# Editing an antibody Fv against a DUF2750 protein

A tryptophan on a helix, with acidic residues around it, was the landmark of this site on a DUF2750 domain-containing protein from Eubacteriales. The structures here were modelled, so read every effect on binding as a prediction, not a measurement.

Target sequence: MTSKEIQGVFAADKSKQYEYFIKKVADFEEVWSLKDDEGWATLGLEDREYFPVWPTREMAQLCAEEEWASYYPESIELEEFLTEWLSGLQEDNIRVTVMWHSGEGIDPDWERLKADIENELEKY

Starting Fv: VH: QVQLVQSGAEVKKPGASVKVSCKASGYTFKGFVMHWVRQAPGQGLEWIGKIYFRIGNTHFNQKFEDRATLTVDRSTSTVYMELSSLRSEDTAVYYCAKTDNTTMAYWGQGTTVTVSS VL: DIQMTQSPSSLSASVGDRVTITCRTSGNIDDDLAWYQQKPGKAPKLLIYNADNLADAVPSRFSGSGSGTDYTLTISSLQPEDFATYYCQHDNNFSSTFGGGTKVEIK

Predicted starting complex, target first:
């Protein structure tokens, strides 16, 4: 991906960013986040903790700034994300934020995110 | 039924480290939050920190942040608490506690750690 | 960080007495408060969650009340098995804080 492509996607409205995420993770069969040697990136908003996800390495890398400057992109296989991670995050009471950039993201509940990805996968 | 079983009592010298285990059983866990809480003799409960089972991330009481390490072995549903640079004031009973809907509903039996020269 | 001030630190009471223990917080915690009972040599036991919800198998003589920054645990008629230390606790998803405890002793 080029920097221009990334900027164009993040400039779209939230519903288009979410649709882009769903299509890309279904196509590439991987989900990206950030981690360091001690653990995965999370963020806190209003007493809630969120796990950020992106559809590509390059988009995750762009968001490795400020408190995440020493973090690096790491992928999760999509099957593992759907069968282990979403239910595990739900049991940890950690929400998911999709396409987090500049203080904003799309925050579906765990079951809705799973269903949306599974519905996209059925198109193949 | 959820059950937490901790490793046995430890006697350590000042400057050493201790590693206490806490094994959760009862069903196949995909996630949970495990807290560690200690109680020095005659004292109240003191929160050390917590670990998320799925992601392995931790939060600590600032007092322990530079000496405590929490880890998880997901294959055995076991959480470990390691406390380094032990001092006599670290003598306490150490508990693991698993949350149920954000409260510490399940507690281990406690592990006595004694630090003496 | 939310600070938790429990009072009294200890009290003496007789079987059948009504006992009231308070927990005051340094900021609004939206009823995200739990109460625990601990007997000597034992792990703490959850009594009350979300300020006023009785945990499973806890006798109905225990109740929780309060809101905002002021919370109360009440034992309506103290029984011999209720002589213990009681702790309030708050968790904000990043840290957890216990009150200093209230020791309930036989008079």
């Amino acid at each position: 991906m080029t920097s221009k492509e990334i900027q164009g996607v993040f400039a779209a409205d939230k519903s288009k960013q979410y649709e882009y995420f769903i299509k890309k993770v279904a196509d590439f069969e991987e989900v990206w986040s950030l981690k360091d040697d001690e653990g995965w990136a999370t963020l806190g908003l209003e007493d809630r903790e969120y796990f950020p996800v992106w559809p590509t390495r390059e988009m995750a890398q762009l968001c490795a700034e400020e408190e995440w400057a020493s973090y690096y992109p790491e992928s999760i296989e999509l099957e593992e994300f759907l069968t282990e991670w979403l239910s595990g995050l739900q049991e940890d009471n950690i929400r998911v934020t999709v396409m987090w950039h500049s203080g904003e993201g799309i925050d579906p509940d765990w079951e809705r995110l799973k269903a949306d990805i599974e519905n996209e996968l059925e198109k193949y | 039924q959820v059950q937490l079983v901790q490793s046995g009592a430890e006697v350590k010298k000042p400057g050493a480290s201790v590693k206490v285990s806490c094994k959760a059983s009862g069903y196949t866990f995909k996630g949970f939050v495990m807290h560690w809480v200690r109680q020095a003799p005659g004292q109240g409960l003191e929160w050390i920190g917590k670990i998320y089972f799925r992601i392995g991330n931790t939060h600590f009481n600032q007092k322990f942040e530079d000496r405590a390490t929490l880890t998880v072995d997901r294959s055995t549903s076991t959480v470990y608490m390691e406390l380094s640079s032990l001092r006599s004031e670290d003598t306490a009973v150490y508990y693991c506690a698993k949350t149920d809907n954000t409260t510490m509903a399940y507690w281990g039996q406690g592990t006595t750690v004694t630090v003496s020269s | 960080d939310i600070q938790m001030t429990q009072s009294p630190s200890s009290l003496s009471a007789s079987v059948g007495d009504r006992v009231t223990i308070t927990c005051r917080t340094s900021g609004n915690i939206d009823d995200d408060l739990a109460w625990y009972q601990q007997k000597p040599g034992k792990a703490p036991k959850l009594l009350i969650y979300n300020a006023d919800n009785l945990a499973d198998a806890v006798p109905s003589r225990f109740s929780g009340s309060g809101s905002g920054t002021d919370y109360t645990l009440t034992i309506s008629s103290l029984q011999p098995e209720d002589f213990a230390t009681y702790y309030c606790q708050h968790d904000n998803n990043f840290s957890s804080t216990f009150g200093g405890g209230t020791k309930v002793e036989i008079k």

Numbering runs sequentially along each chain, and binder residues are marked VH or VL. Each variant was built on the best design so far, called the template.

## VH V33T

This variant was predicted to outperform the starting Fv and became the template. In CDR-H1, valine had only rested against target D92, whereas threonine hydrogen-bonded to it through both side chain and backbone. A similar shape with a hydroxyl added probably suited the carboxylate better.

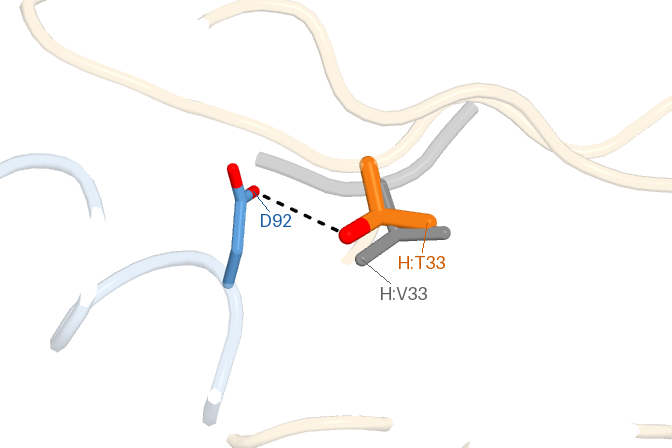
VH V33T beside target D92, with the old side chain gray, the new one orange and the target's residues blue. Here and below, any dashes link polar atoms that lie close in one sampled model; the discussion ignores those that don't recur across predictions.

## VL N92G

VL N92G left the modelled complex about as stable as before and was not kept. This CDR-L3 asparagine had only grazed target D47, so glycine apparently had little to lose.

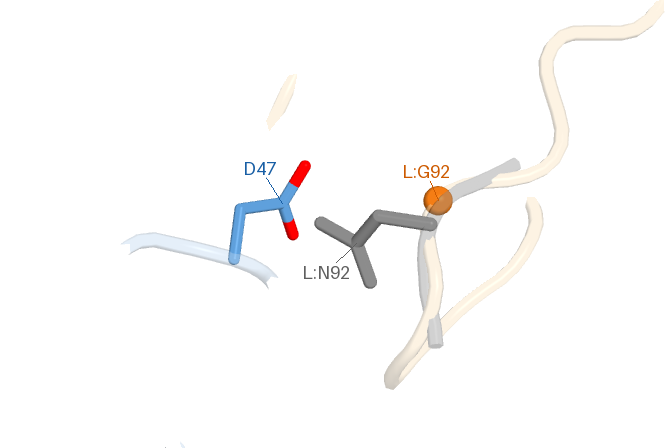
VL N92G with target D47.

## VH H59Y

Compared with the template, VH H59Y gave weaker predicted binding. Like histidine, tyrosine at this CDR-H2 position hydrogen-bonded to target E49 and lay against it. However, VH Y52 lost its packing with target E49, VH I55 its packing with target W85, and VH N57 its bond to target T42. The larger ring may have unsettled its neighbours.

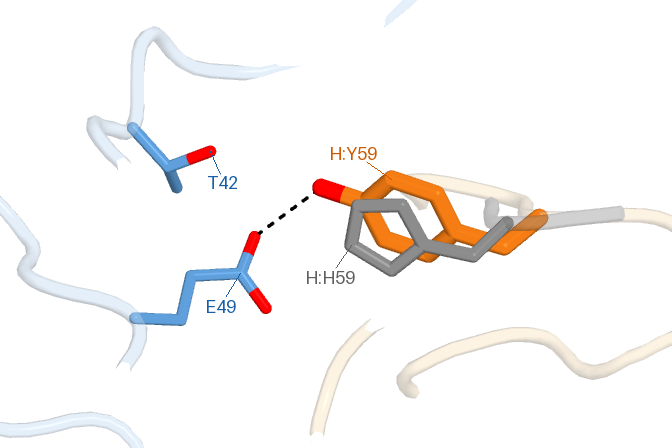
VH H59Y with target T42 and E49.

## VH T33H

With VH T33H in place, the Fv was expected to bind far worse. Histidine leaned on target D92 and bonded to its backbone, replacing threonine's hydrogen bonds. VH N57, VH H59 and VL F94 also lost contacts, suggesting that the ring was too bulky here.

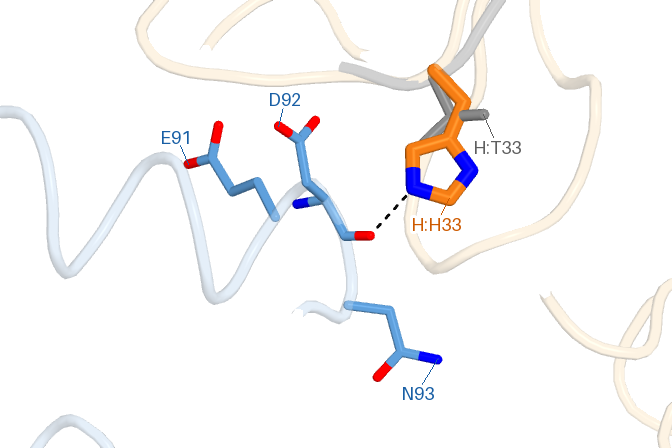
VH T33H with target E91, D92 and N93.

## VH T102G

Against this target, VH T102G made for an essentially unchanged binder in the prediction, and the template stayed. The CDR-H3 threonine had merely brushed target N93, and glycine made no lasting contact.

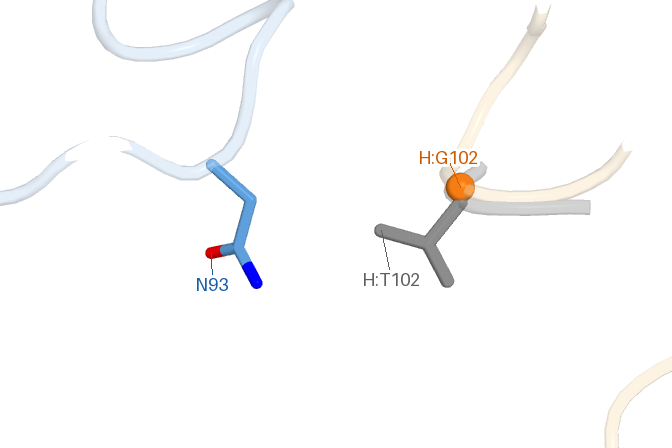
VH T102G with target N93.

## VH Y52K

This variant was computed to fall far short of the template. The CDR-H2 tyrosine had hydrogen-bonded to target E49 while lying against target E49, D92 and I94. The lysine variant could not be placed reliably, so blaming the loss of that broad ring is only an inference.

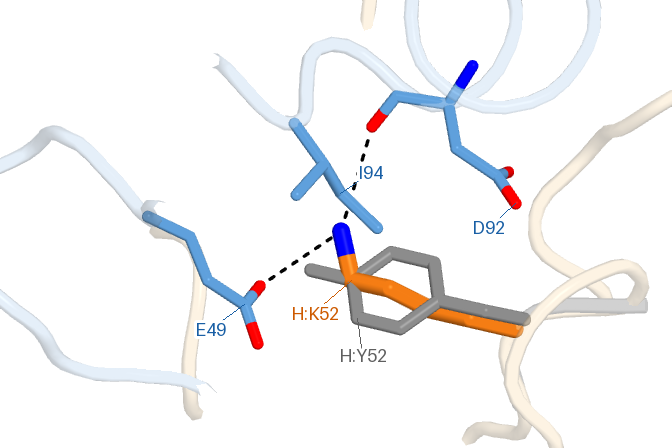
VH Y52K with target E49, D92 and I94.

## VH R54L

VH R54L greatly stabilized the modelled complex and was carried forward. In CDR-H2, arginine had formed a salt bridge with target E84 and packed against target E84 and W85. Leucine kept only the tryptophan contact, while VH T99, D100 and N101 gained hydrogen bonds to target E91. A compact hydrophobic side chain probably suited the indole ring and let CDR-H3 settle closer, outweighing an ion pair that may have been exposed to water.

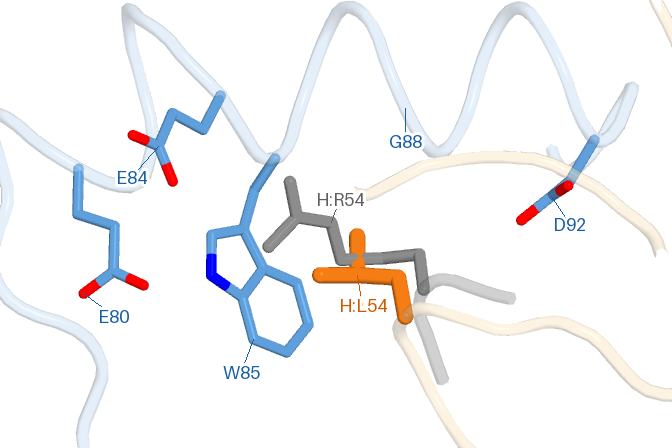
VH R54L with target E80, E84, W85, G88 and D92.

## VH F29S and VH T103I

Set against the template, this pair gave stronger predicted binding, and both edits were kept. In CDR-H1, a glancing contact with target S87 became one with target E91, while VH position 103 in CDR-H3 had no stable contact before or after.

Elsewhere, VL N93 gained hydrogen bonds to target E49 and N93, and VH T102 came to rest on target D92, although some CDR-H3 bonds to target E91 disappeared. The benefit looked indirect, and neither edit could be credited alone.

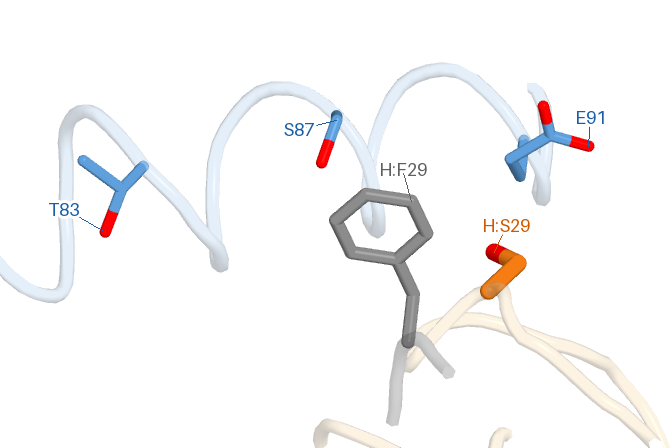
VH F29S with target T83, S87 and E91.

## VH H59Y and VL N93H

With both edits in place, the Fv was expected to bind far worse. Both new residues still bonded to target E49, but the CDR-L3 histidine lacked asparagine's bonds to target N93 and the backbone of target D92. VH Y52 also lost its hold on target E49. VH H59Y had already hurt an earlier template, so the histidine's share was uncertain.

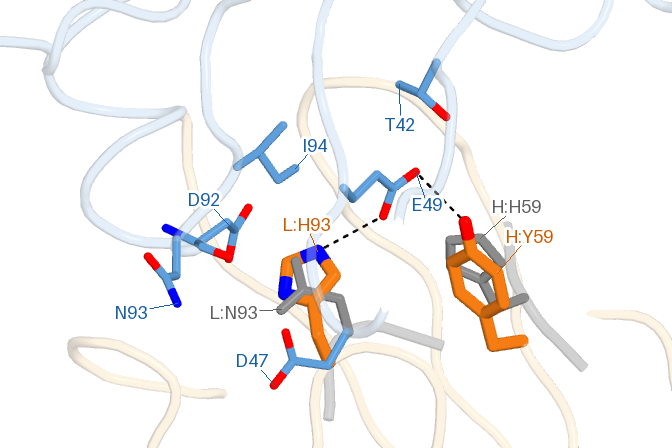
VL N93H and VH H59Y with target T42, D47, E49, D92, N93 and I94.

## VH L54V and VH D100Y

These edits made for a far worse predicted binder. Valine still touched target W85 but lost leucine's reach to target G88. In CDR-H3, tyrosine removed a negative charge near target E91 yet scarcely engaged it, and VL N93 lost hydrogen bonds. The shorter valine may have fitted poorly, but the edits were not separated.

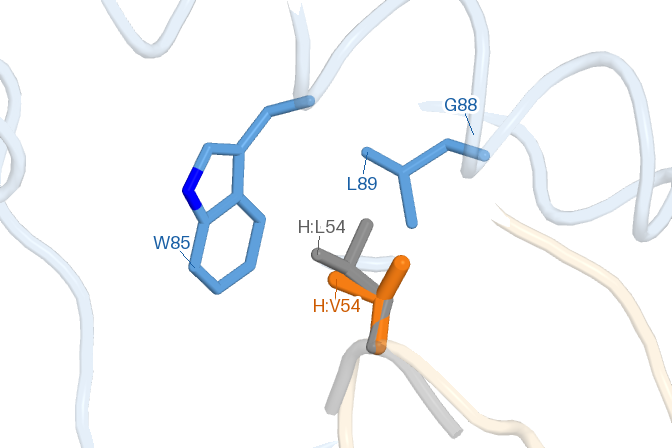
VH L54V with target W85, G88 and L89.

## VH L54R and VH N101D

This variant was predicted to underperform the template. Arginine regained its salt bridge with target E84 but gave up leucine's contact with target G88. In CDR-H3, an asparagine that had skimmed target Q90 and E91 became an aspartate close to that glutamate. Poorer packing and charge repulsion could both have contributed.

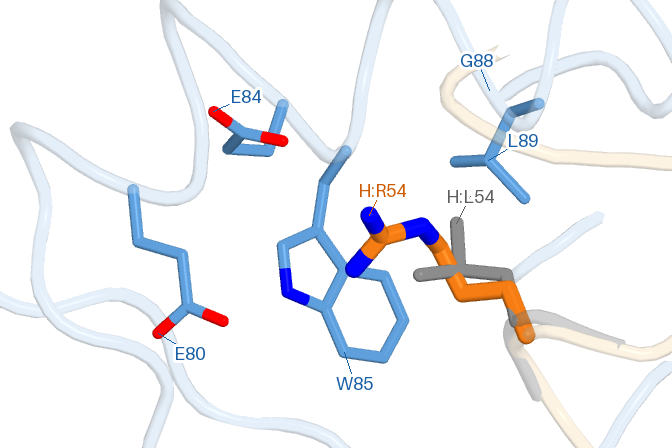
VH L54R with target E80, E84, W85, G88 and L89.

## VH K30I and VH T33V

Together, these CDR-H1 edits strongly destabilized the modelled complex. Isoleucine reduced lysine's salt bridge with target E84 to simple packing, and valine lost threonine's hydrogen bonds to target D92. Each left a carboxylate facing hydrocarbon. The result agreed with the earlier gain from VH V33T, though the lysine's own worth stayed unknown.

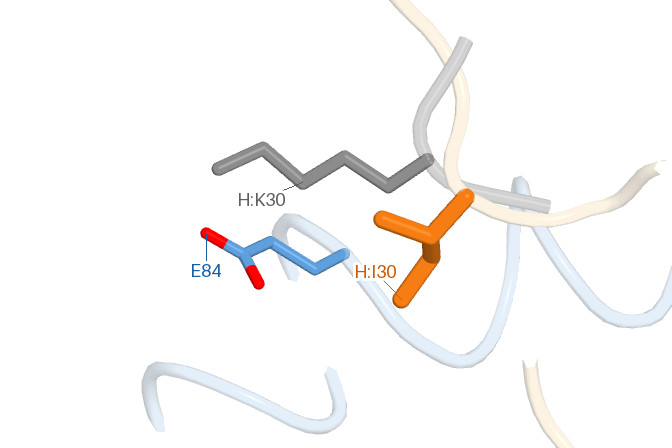
VH K30I with target E84.

## VH Y52R

Predicted binding with VH Y52R was weaker than the template's. Arginine replaced the hydrogen bond to target E49 with a salt bridge and still lay against target D92 and I94. However, VL N93 lost bonds to target E49 and the D92 backbone, and VH N57 traded the target W40 backbone for target E49. The ion pair apparently did not repay that rearrangement.

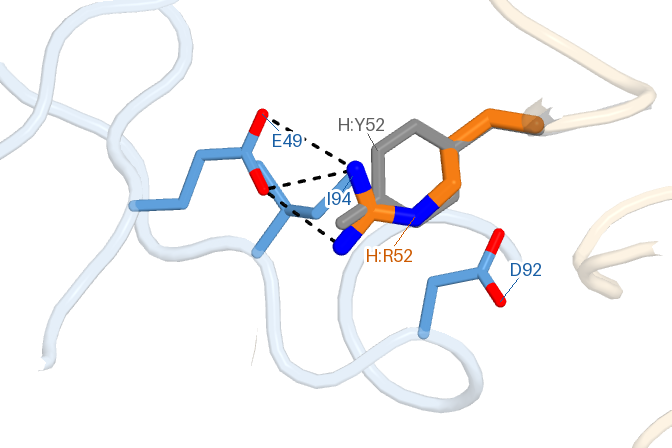
VH Y52R with target E49, D92 and I94.

## VH D100E

With VH D100E in place, the Fv was expected to bind about the same, so aspartate stayed. Glutamate kept the negative charge but only grazed target E91, suggesting that aspartate's close approach had cost little.

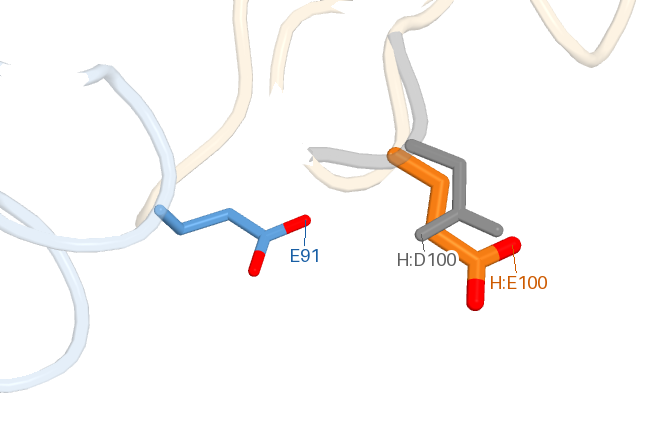
VH D100E with target E91.

## VH Y52V

VH Y52V made for a much poorer binder in the models. Valine preserved packing with target D92 and I94 but made no contact with target E49, which also lost VH H59's packing and VL N93's bond. Hydrophobic contact alone seemed unable to replace tyrosine's reach and hydroxyl.

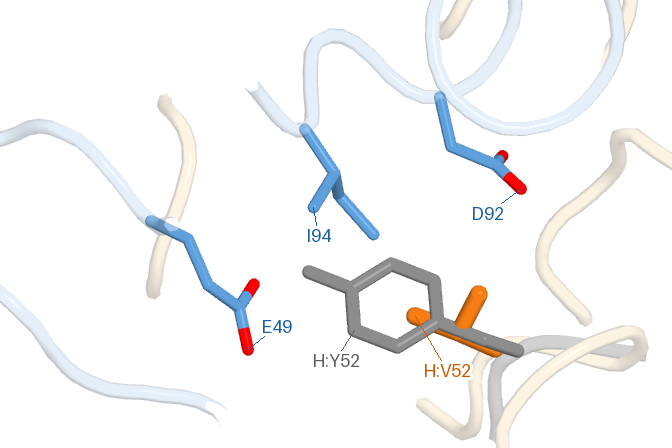
VH Y52V with target E49, D92 and I94.

## VH N57K

This variant was computed to perform like the template and was not adopted. In CDR-H2, lysine kept asparagine's hydrogen bond to target T42 but dropped the one to the target W40 backbone. It formed no salt bridge, which may be why the added charge brought no gain.

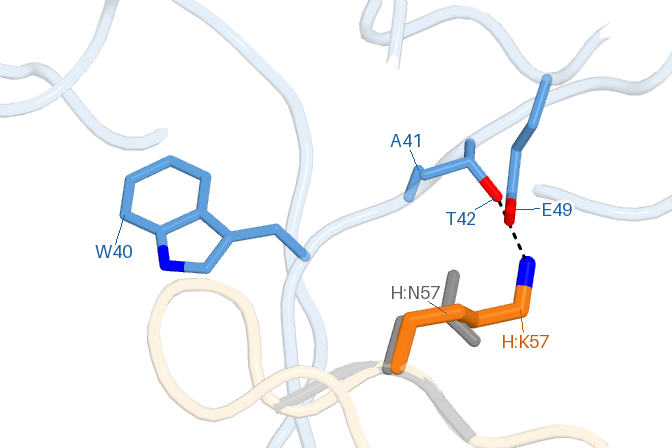
VH N57K with target W40, A41, T42 and E49.

## VH Y52S and VH T102Q

This pair sharply destabilized the predicted complex. Serine bonded to target D92 but surrendered tyrosine's packing and its bond to target E49. Glutamine leaned on target N93, where threonine had touched target D92. Losing tyrosine was the likelier cause, given its other replacements, but glutamine was not tested alone.

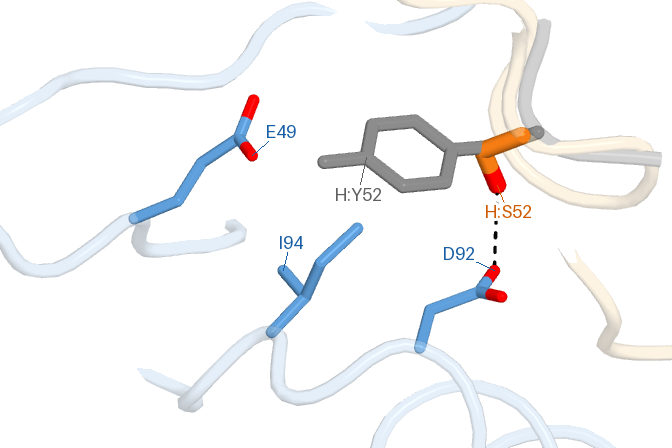
VH Y52S with target E49, D92 and I94.

## The final design

The best design carried VH F29S, V33T, R54L and T103I. It was predicted to bind far better than the starting Fv, and its interface was modelled with confidence.

Final Fv: VH: QVQLVQSGAEVKKPGASVKVSCKASGYTSKGFTMHWVRQAPGQGLEWIGKIYFLIGNTHFNQKFEDRATLTVDRSTSTVYMELSSLRSEDTAVYYCAKTDNTIMAYWGQGTTVTVSS VL: DIQMTQSPSSLSASVGDRVTITCRTSGNIDDDLAWYQQKPGKAPKLLIYNADNLADAVPSRFSGSGSGTDYTLTISSLQPEDFATYYCQHDNNFSSTFGGGTKVEIK

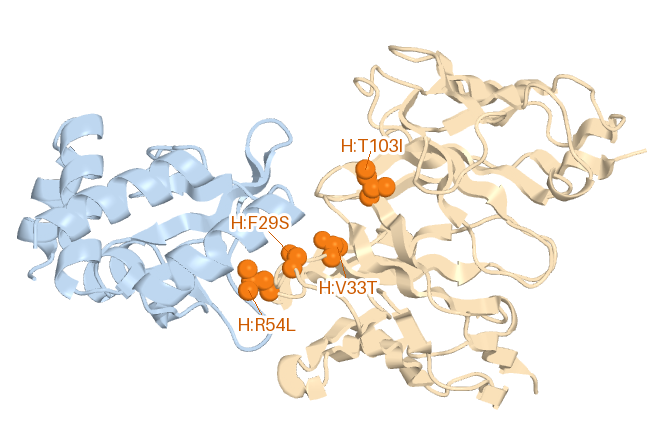
The final complex, with the target pale blue, the binder pale orange and the side chains that differ from the start as orange spheres.

## What this target wants from a binder

The predictions favored hydrogen-bonding partners for target D92 and E49: a small hydroxyl-bearing residue at VH 33 for the aspartate, and VH Y52, VH H59 and VL N93 around the glutamate. Beside target W85 and G88 they favored leucine at VH 54. VH K30, VH I55 and VL F94 supported the interface but were never edited alone, while VH 57, 100 and 102 and VL 92 each tolerated a substitution.

The models argued against replacing VH Y52, enlarging VH 33 or 59, and stripping polar partners from CDR-H1. They also did not reward positive charge simply because the site was acidic: at VH 52 and 54, arginine formed a salt bridge and still lost to a well-fitting neutral side chain.